Client: The target is the phenylalanine--tRNA ligase alpha subunit from Hymenobacter: MAEEAKERTLLQRVLDTLPRNHTVLKDAQQALAAKGTEVTRGALYEVIKGRSKKPELMEAILDAAEATKARTAALEARAQKLADQ

My starting design is an 84-residue minibinder: MSKKAVKKRRKKVSKALEQNPNEQEEIDIMMYLANIVDELEEELLETEEGAELLSELDSILKKAESPEEAANKLFDALEEYLNQ

Computed backbone of the complex, before any changes:
């Protein structure tokens, strides 16, 4: 099958939904290092672009993105509660 | 790809790097660099010298610790190739 024109991968689309100031790649890199897996930023970029398929790296990126979304939501809820008091 | 086209793309990336990119913007820069390599792949594979460059460009993208490192090394390698 001929290579299709592509704009963004699924991971790129996930990262696009995060706050502009997110630190997902730093967070993923730190989490991987804590498990004994040291990766370069380049290796993470390659997974995000779809040039590399490494499930452990993909999982770390997704976990960091989910944590970022959870933190943001929790902070908003907390701020809303305080503002309503 | 011509020397002019390469220098134009290098200037565009340099301008983006001067804007103190956040992490999302760094990802966008890296995607742009990766797309340049993807665009050149078929052309570079036509010769042994081009294939060696392609291998080097892939390694640069994989090993880079920052978009600035990747851009500098990638464009340096590409410009050196075109000047020979």
């Amino acid at each position: 099958m001929a290579e299709e024109a592509k704009e963004r991968t699924l991971l790129q689309r996930v990262l696009d939904t995060l706050p502009r100031n997110h630190t997902v790649l730093k967070d993923a890199q730190q989490a991987l290092a804590a498990k004994g897996t040291e990766v370069t930023r380049g290796a993470l970029y390659e997974v995000i672009k779809g040039r590399s398929k490494k499930p452990e790296l993909m999982e770390a990126i997704l976990d960091a993105a989910e944590a970022t979304k959870a933190r943001t939501a929790a902070l908003e809820a907390r701020a809303q509660k305080l503002a309503d008091q | 790809m011509s020397k002019k086209a390469v220098k134009k793309r290098r200037k565009k990336v340099s301008k983006a790097l001067e804007q103190n990119p956040n992490e999302q913007e760094e990802i966008d820069i890296m995607m742009y660099l990766a797309n340049i390599v993807d665009e050149l792949e078929e052309e570079l594979l036509e010769t042994e010298e081009g294939a060696e460059l392609l291998s080097e460009l892939d390694s640069i993208l994989k090993k880079a610790e920052s978009p600035e490192e990747a851009a500098n090394k990638l464009f340096d390698a590409l410009e050196e190739y075109l000047n020979q």

How does it sit on the target?

Consultant: Every structure and binding outcome here is a computed prediction, not a measurement. The binder lies mainly along its second helix. There, Glu23 hydrogen-bonds to the target's backbone, Gln24 to target Asp16 and His22, and Ile27 and Met30 rest against target Tyr45. Acidic binder side chains pair with target Arg20, Arg41 and Arg51. The end of the third helix and the following loop make backbone hydrogen bonds around target Gly42 and Ala43.

Client: Call the best design so far the parent, with every replacement made in the binder. Would Glu23→Leu outcompete the parent for the target?

Consultant: No, it is predicted to lose. Binder Glu23 hydrogen-bonds to target His22 and the backbone of Val24, Leu25 and Lys26, and forms a salt bridge with target Arg41. Leucine's hydrocarbon side chain can do none of this, which probably explains why the design has no reliable pose.

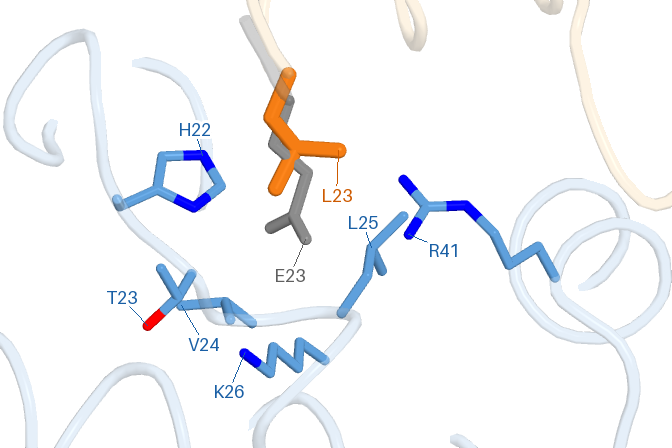
Glu23→Leu beside target His22 to Lys26 and Arg41, with the old side chain gray, the new one orange and target residues blue. Dashes in these pictures mark polar contacts in a single prediction; the discussion ignores those that don't recur across predictions.

Client: If the parent acquires Glu23→Lys/Glu65→Gly, which way does binding move?

Consultant: Downward, by the prediction, and no clear docking emerges. Backbone NH groups and target Arg41 suit a carboxylate, so a positive lysine plausibly fits badly. Glycine also removes the binder loop side chain that leans on target Thr40, so the blame cannot be divided.

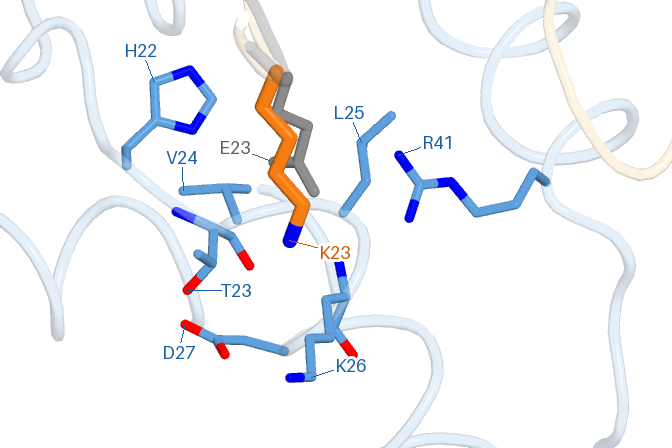
Glu23→Lys laid onto the parent's pose, near target His22 to Asp27 and Arg41.

Client: Can you tell me whether Glu23→Lys/Lys63→Leu helps or damages the interface?

Consultant: Predicted binding suffers, again without a dependable pose. Binder Lys63 only grazes target Thr40 in the parent, so I suspect the loss of Glu23's hydrogen bonds and salt bridge, though neither replacement is isolated.

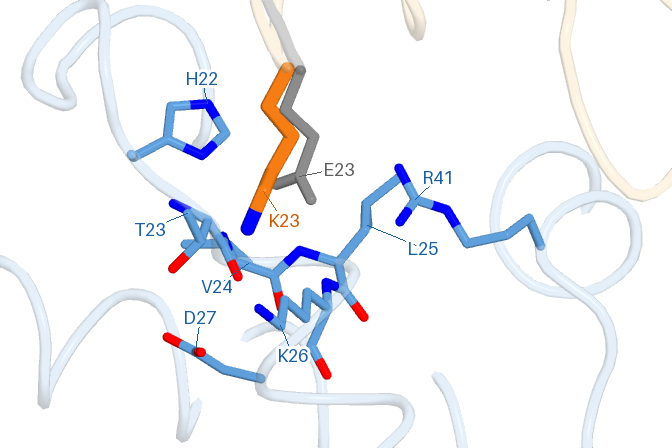
Glu23→Lys from this design, overlaid on the parent's pose by target His22 to Asp27 and Arg41.

Client: Should I prioritize Glu41→Lys/Lys62→Glu when choosing binders to make?

Consultant: Yes, predicted binding rises, and this becomes the parent. Binder Lys62, on the third helix, sits near the like charge of target Lys54. Glutamate turns that into a salt bridge and keeps the backbone hydrogen bonds to target Thr40 and Ala43. Elsewhere, binder Pro67 settles against target Tyr45, while binder Glu23 lets go of target His22. Binder position 41 has no lasting contact either way, so the new bridge is the likelier cause, but the replacements come together.

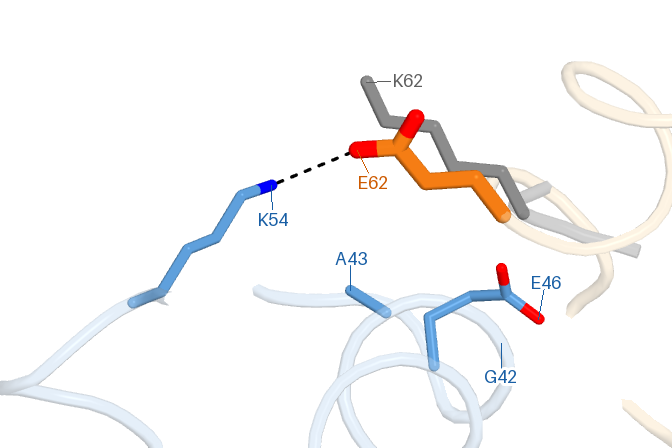
Lys62→Glu with target Gly42, Ala43, Glu46 and Lys54.

Client: Would Glu23→Lys/Met30→Val outcompete this parent?

Consultant: No, it is expected to lose by a wide margin, and its placement is uncertain. It gives up Glu23's hold on the target's backbone and Arg41, and shortens the side chain lying against target Tyr45. Both losses may contribute.

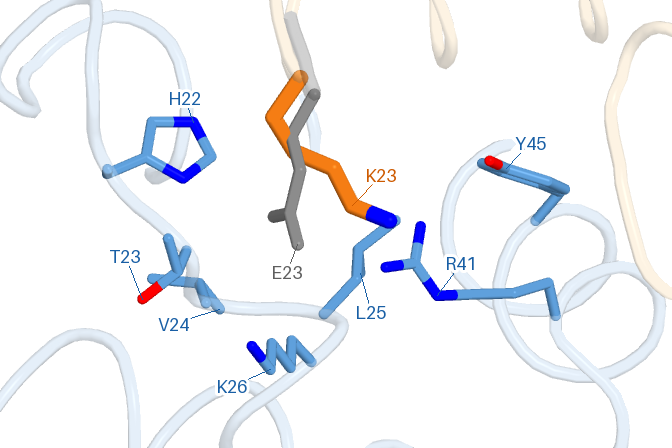
Glu23→Lys superimposed on the parent's pose, with target His22 to Lys26, Arg41 and Tyr45.

Client: Suppose the parent acquires Glu62→Asp. Where does binding go?

Consultant: Most likely downward, as modelled. The backbone hydrogen bonds survive, and binder Glu23 regains its bond to target His22, but the salt bridge to target Lys54 disappears. Aspartate carries the same charge on a side chain one carbon shorter, so reach appears to matter.

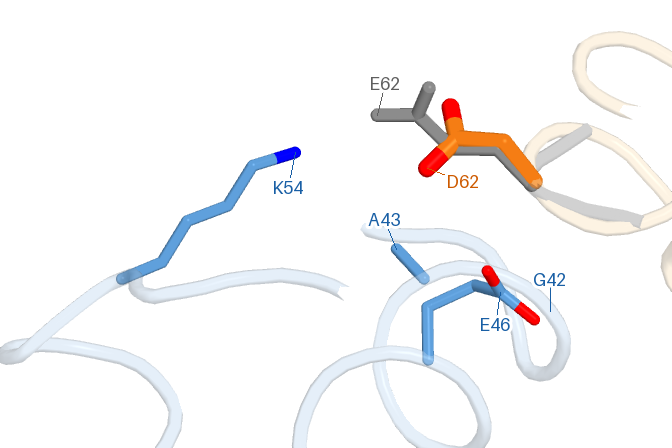
Glu62→Asp with target Gly42, Ala43, Glu46 and Lys54.

Client: Does Asp38→Val help or damage the interface?

Consultant: Binding is predicted to suffer. Binder Asp38, on the second helix, pairs with target Arg51, whereas uncharged valine merely brushes target Arg51 and Lys6. A bridge appears between binder Asp28 and target Arg8, but apparently does not compensate.

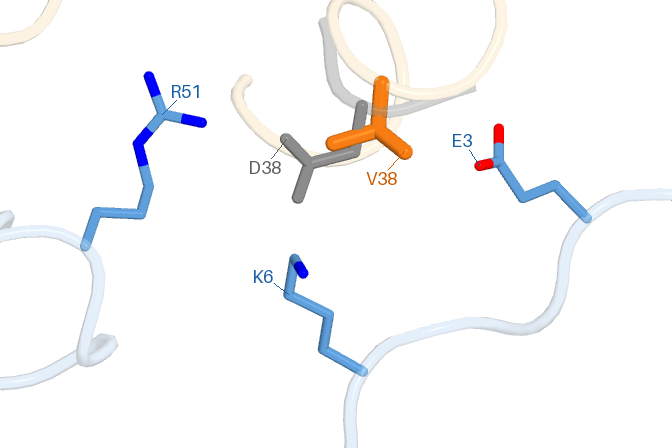
Asp38→Val with target Glu3, Lys6 and Arg51.

Client: Should Met31→Asn be a priority?

Consultant: Yes, predicted binding rises sharply, making this the new parent. Binder Met31, midway along the second helix, rests against target Lys49, while asparagine only skims Lys49 and target Gln12. A small polar residue may suit these polar neighbours, but the contacts do not explain so large a gain.

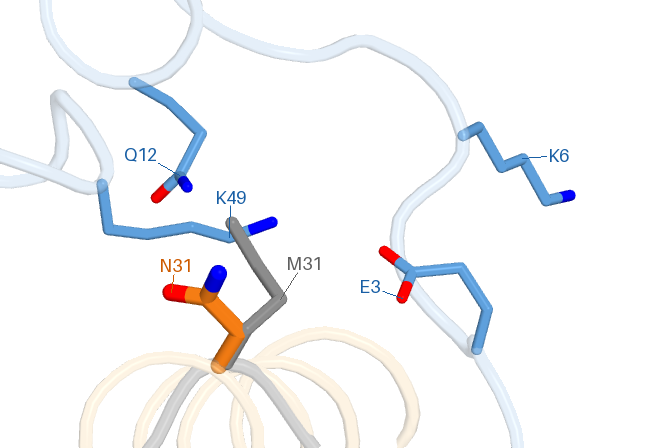
Met31→Asn with target Glu3, Lys6, Gln12 and Lys49.

Client: Would Asp28→Arg/Ala34→Trp beat the parent to the target?

Consultant: No, it is predicted to lose heavily, with no trustworthy pose. Binder Ala34 nestles against target Lys49 and Arg51, where tryptophan may not fit. Binder Asp28 just reaches target Arg8, which could repel an arginine. Either might be responsible.

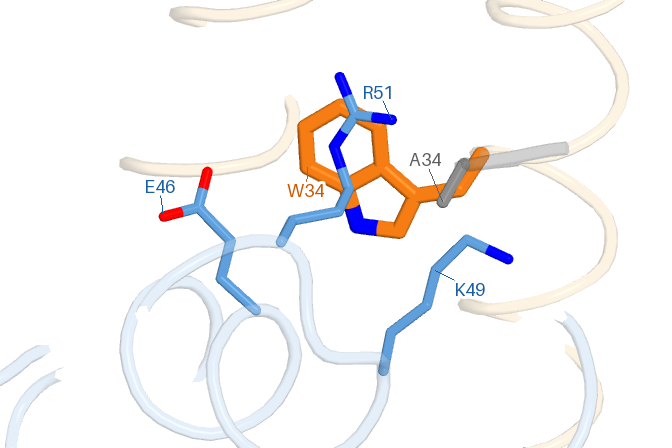
Ala34→Trp with target Glu46, Lys49 and Arg51.

Client: If the parent takes on Gln24→Glu/Asn35→Glu, which way does binding move?

Consultant: Steeply downward in the prediction, and the binder finds no settled position. In the parent, Gln24 hydrogen-bonds to target Asp16 and His22, and Asn35 to target Lys49. Glutamate at 24 loses the amide's hydrogen-bond donor and faces a negative aspartate. That is my main suspect, though position 35 is not cleared.

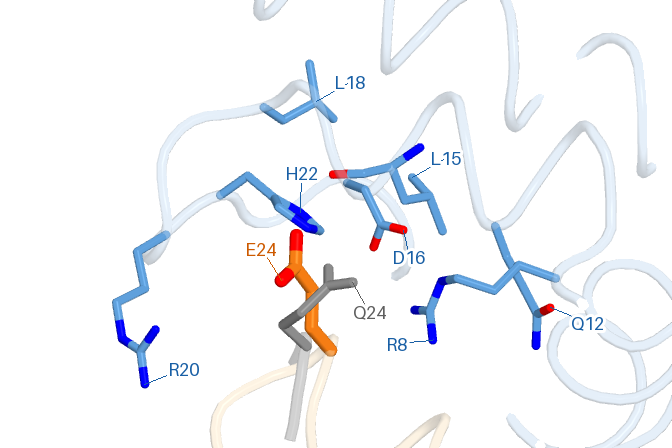
Gln24→Glu amid target residues including Asp16, Arg20 and His22.

Client: Can you tell me what Lys12→Thr does to the interface?

Consultant: Binding is expected to hold, and the parent stays. This position is on the binder's first helix, and neither side chain keeps contact with the target.

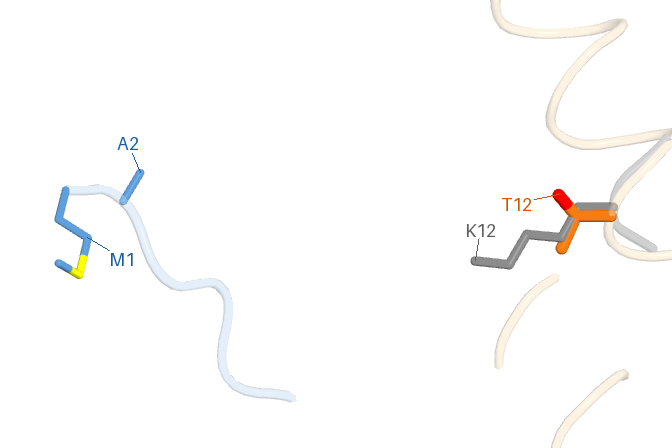
Lys12→Thr with target Met1 and Ala2.

Client: Should I prioritize Glu26→Gln/Ala34→Val?

Consultant: No, predicted binding falls a long way. Binder Glu26 forms a salt bridge with target Arg41 and a hydrogen bond with target Tyr45, while neutral glutamine scarcely meets either. Valine at 34 still lies against target Lys49 and Arg51. Binder Gln24 loses its bond to target Asp16 and leans on target Arg20, and binder Glu23 touches target His22. The lost polar bonds could explain the fall, but so could valine, which is bulkier than alanine and less suited to helices.

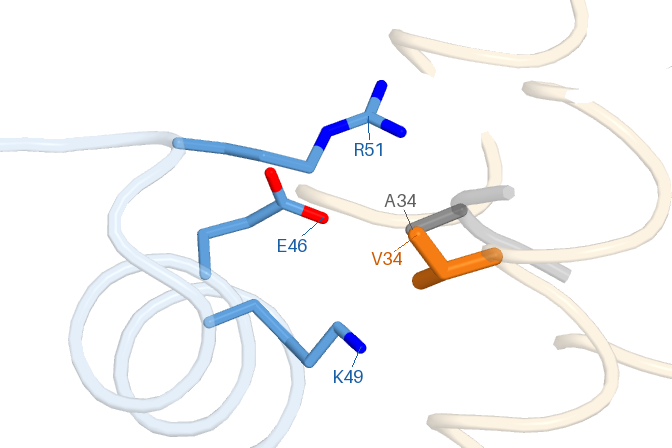
Ala34→Val with target Glu46, Lys49 and Arg51.

Client: Would Ala5→Ile outcompete the parent?

Consultant: Plausibly not; they are predicted to be evenly matched, so the parent remains. Neither residue engages the target from this spot on the first helix.

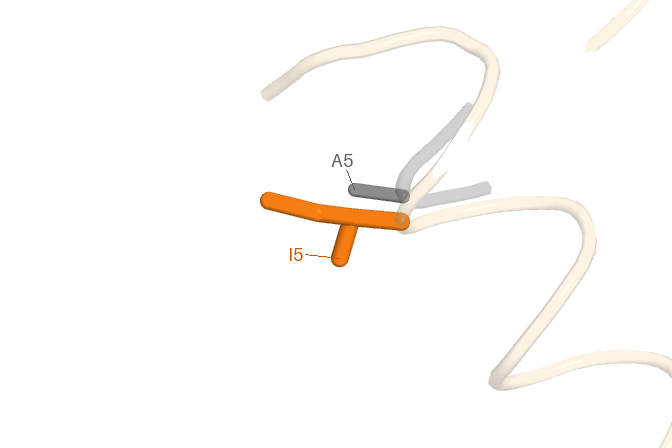
Ala5→Ile, with no target residue near enough to draw.

Client: Suppose the parent acquires Asp28→Glu. Which way does binding go?

Consultant: Strongly upward, as computed, and this becomes the parent. Aspartate on the binder's second helix hardly reaches target Arg8, whereas the longer glutamate forms a salt bridge with it. It also approaches the like charge of target Asp16, a cost the bridge seems to outweigh.

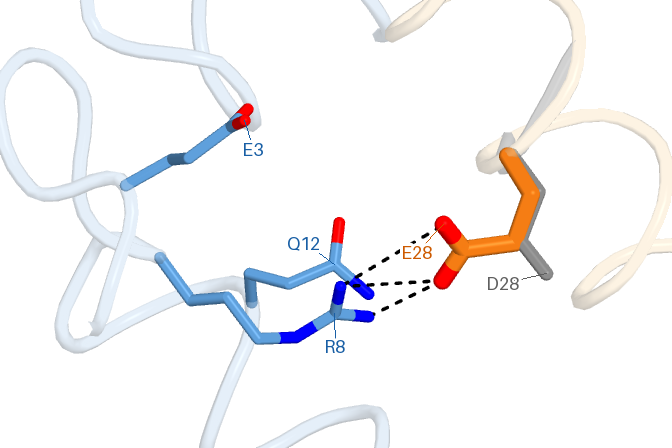
Asp28→Glu with target Glu3, Arg8 and Gln12.

Client: Does Glu25→Ala help or damage the interface?

Consultant: Modelled binding suffers. Binder Glu25 makes only glancing contact with target Arg20 in this parent, and alanine makes no steady contact. Binder Pro67 also comes off target Tyr45. Losing a loose electrostatic attraction may matter, though the local contacts explain little.

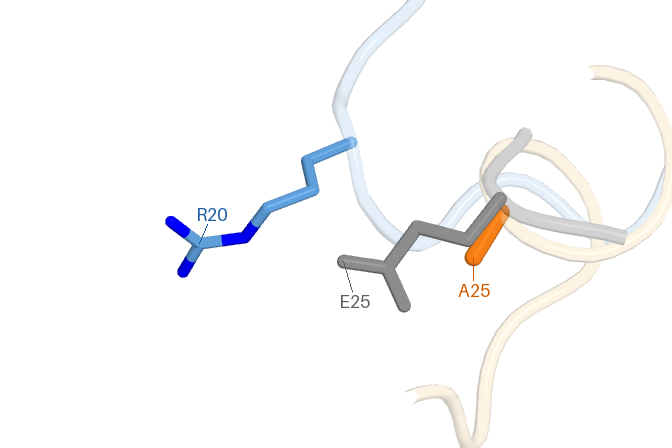
Glu25→Ala with target Arg20.

Client: Is Ala71→Ser worth prioritizing?

Consultant: Not particularly; predicted binding is about the same, so it is not carried forward. Neither residue, on the binder's fourth helix, holds any contact with the target.

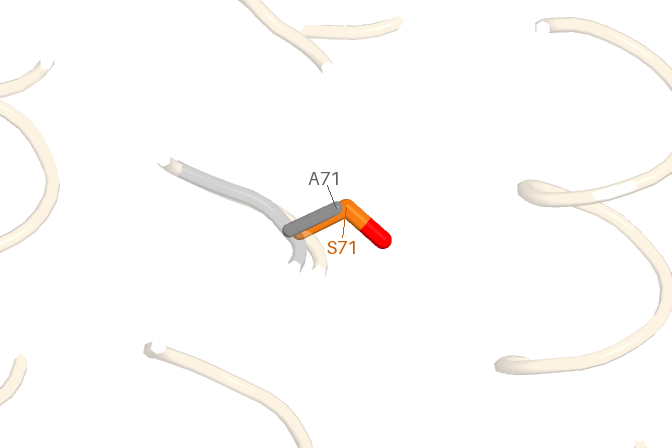
Ala71→Ser, with no target residue close enough to show.

Client: Would Lys63→Ser outcompete the parent?

Consultant: Probably not; they look about level in the prediction, and the parent stands. Both residues only brush target Thr40 from the end of the third helix, so there seems little to gain or lose.

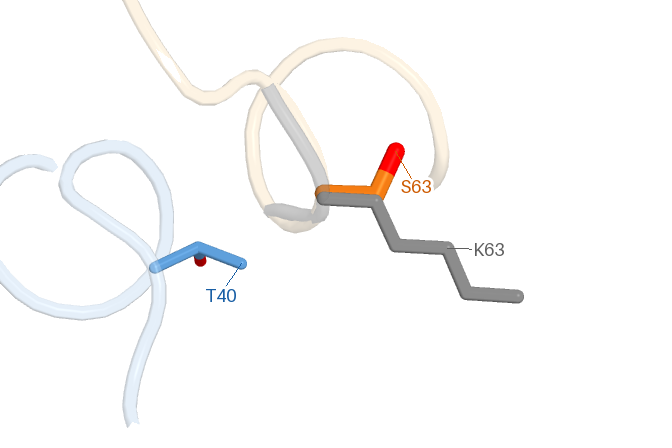
Lys63→Ser with target Thr40.

Client: Which design comes out best overall?

Consultant: The one carrying Asp28→Glu/Met31→Asn/Glu41→Lys/Lys62→Glu. Its interface is confidently modelled, and it is predicted to bind far better than the start. Its sequence is: MSKKAVKKRRKKVSKALEQNPNEQEEIEIMNYLANIVDELKEELLETEEGAELLSELDSILEKAESPEEAANKLFDALEEYLNQ

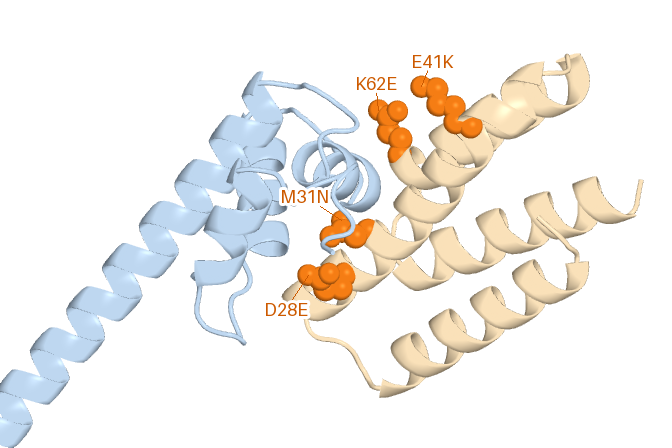
The final complex, with the target pale blue, the binder pale orange and side chains that differ from the start as orange spheres.

Client: What does this target want from a binder?

Consultant: The predictions favor acidic side chains placed to reach the target's positive ones. Binder Glu23 and Glu26 pair with target Arg41, binder Glu28 with target Arg8, binder Asp38 and Asp58 with target Arg51, and binder Glu62 with target Lys54. Glu23 also grips the target's backbone. Length counts as well as charge, since glutamate outranks aspartate at both 28 and 62.

Neutral amides supply further hydrogen bonds in the final design: binder Gln24 to target Asp16 and His22, binder Asn35 to target Lys49, and binder Asn31, much preferred over methionine, to target Gln12. Binder Ile27, Met30 and Pro67 provide nonpolar packing around target Tyr45, while the binder's backbone at 62 and 64 bonds to target Ala43 and Gly42, though no design isolates those contributions.

The predictions argue against leucine or lysine at binder position 23, and against removing the acid at 25 or 38. Enlarging Ala34, neutralizing Glu26, putting arginine at 28 or making Gln24 and Asn35 acidic also looks risky, on the evidence of paired replacements only. The single replacements at 5, 12, 63 and 71, which have little or no target contact, leave predicted binding about where it is.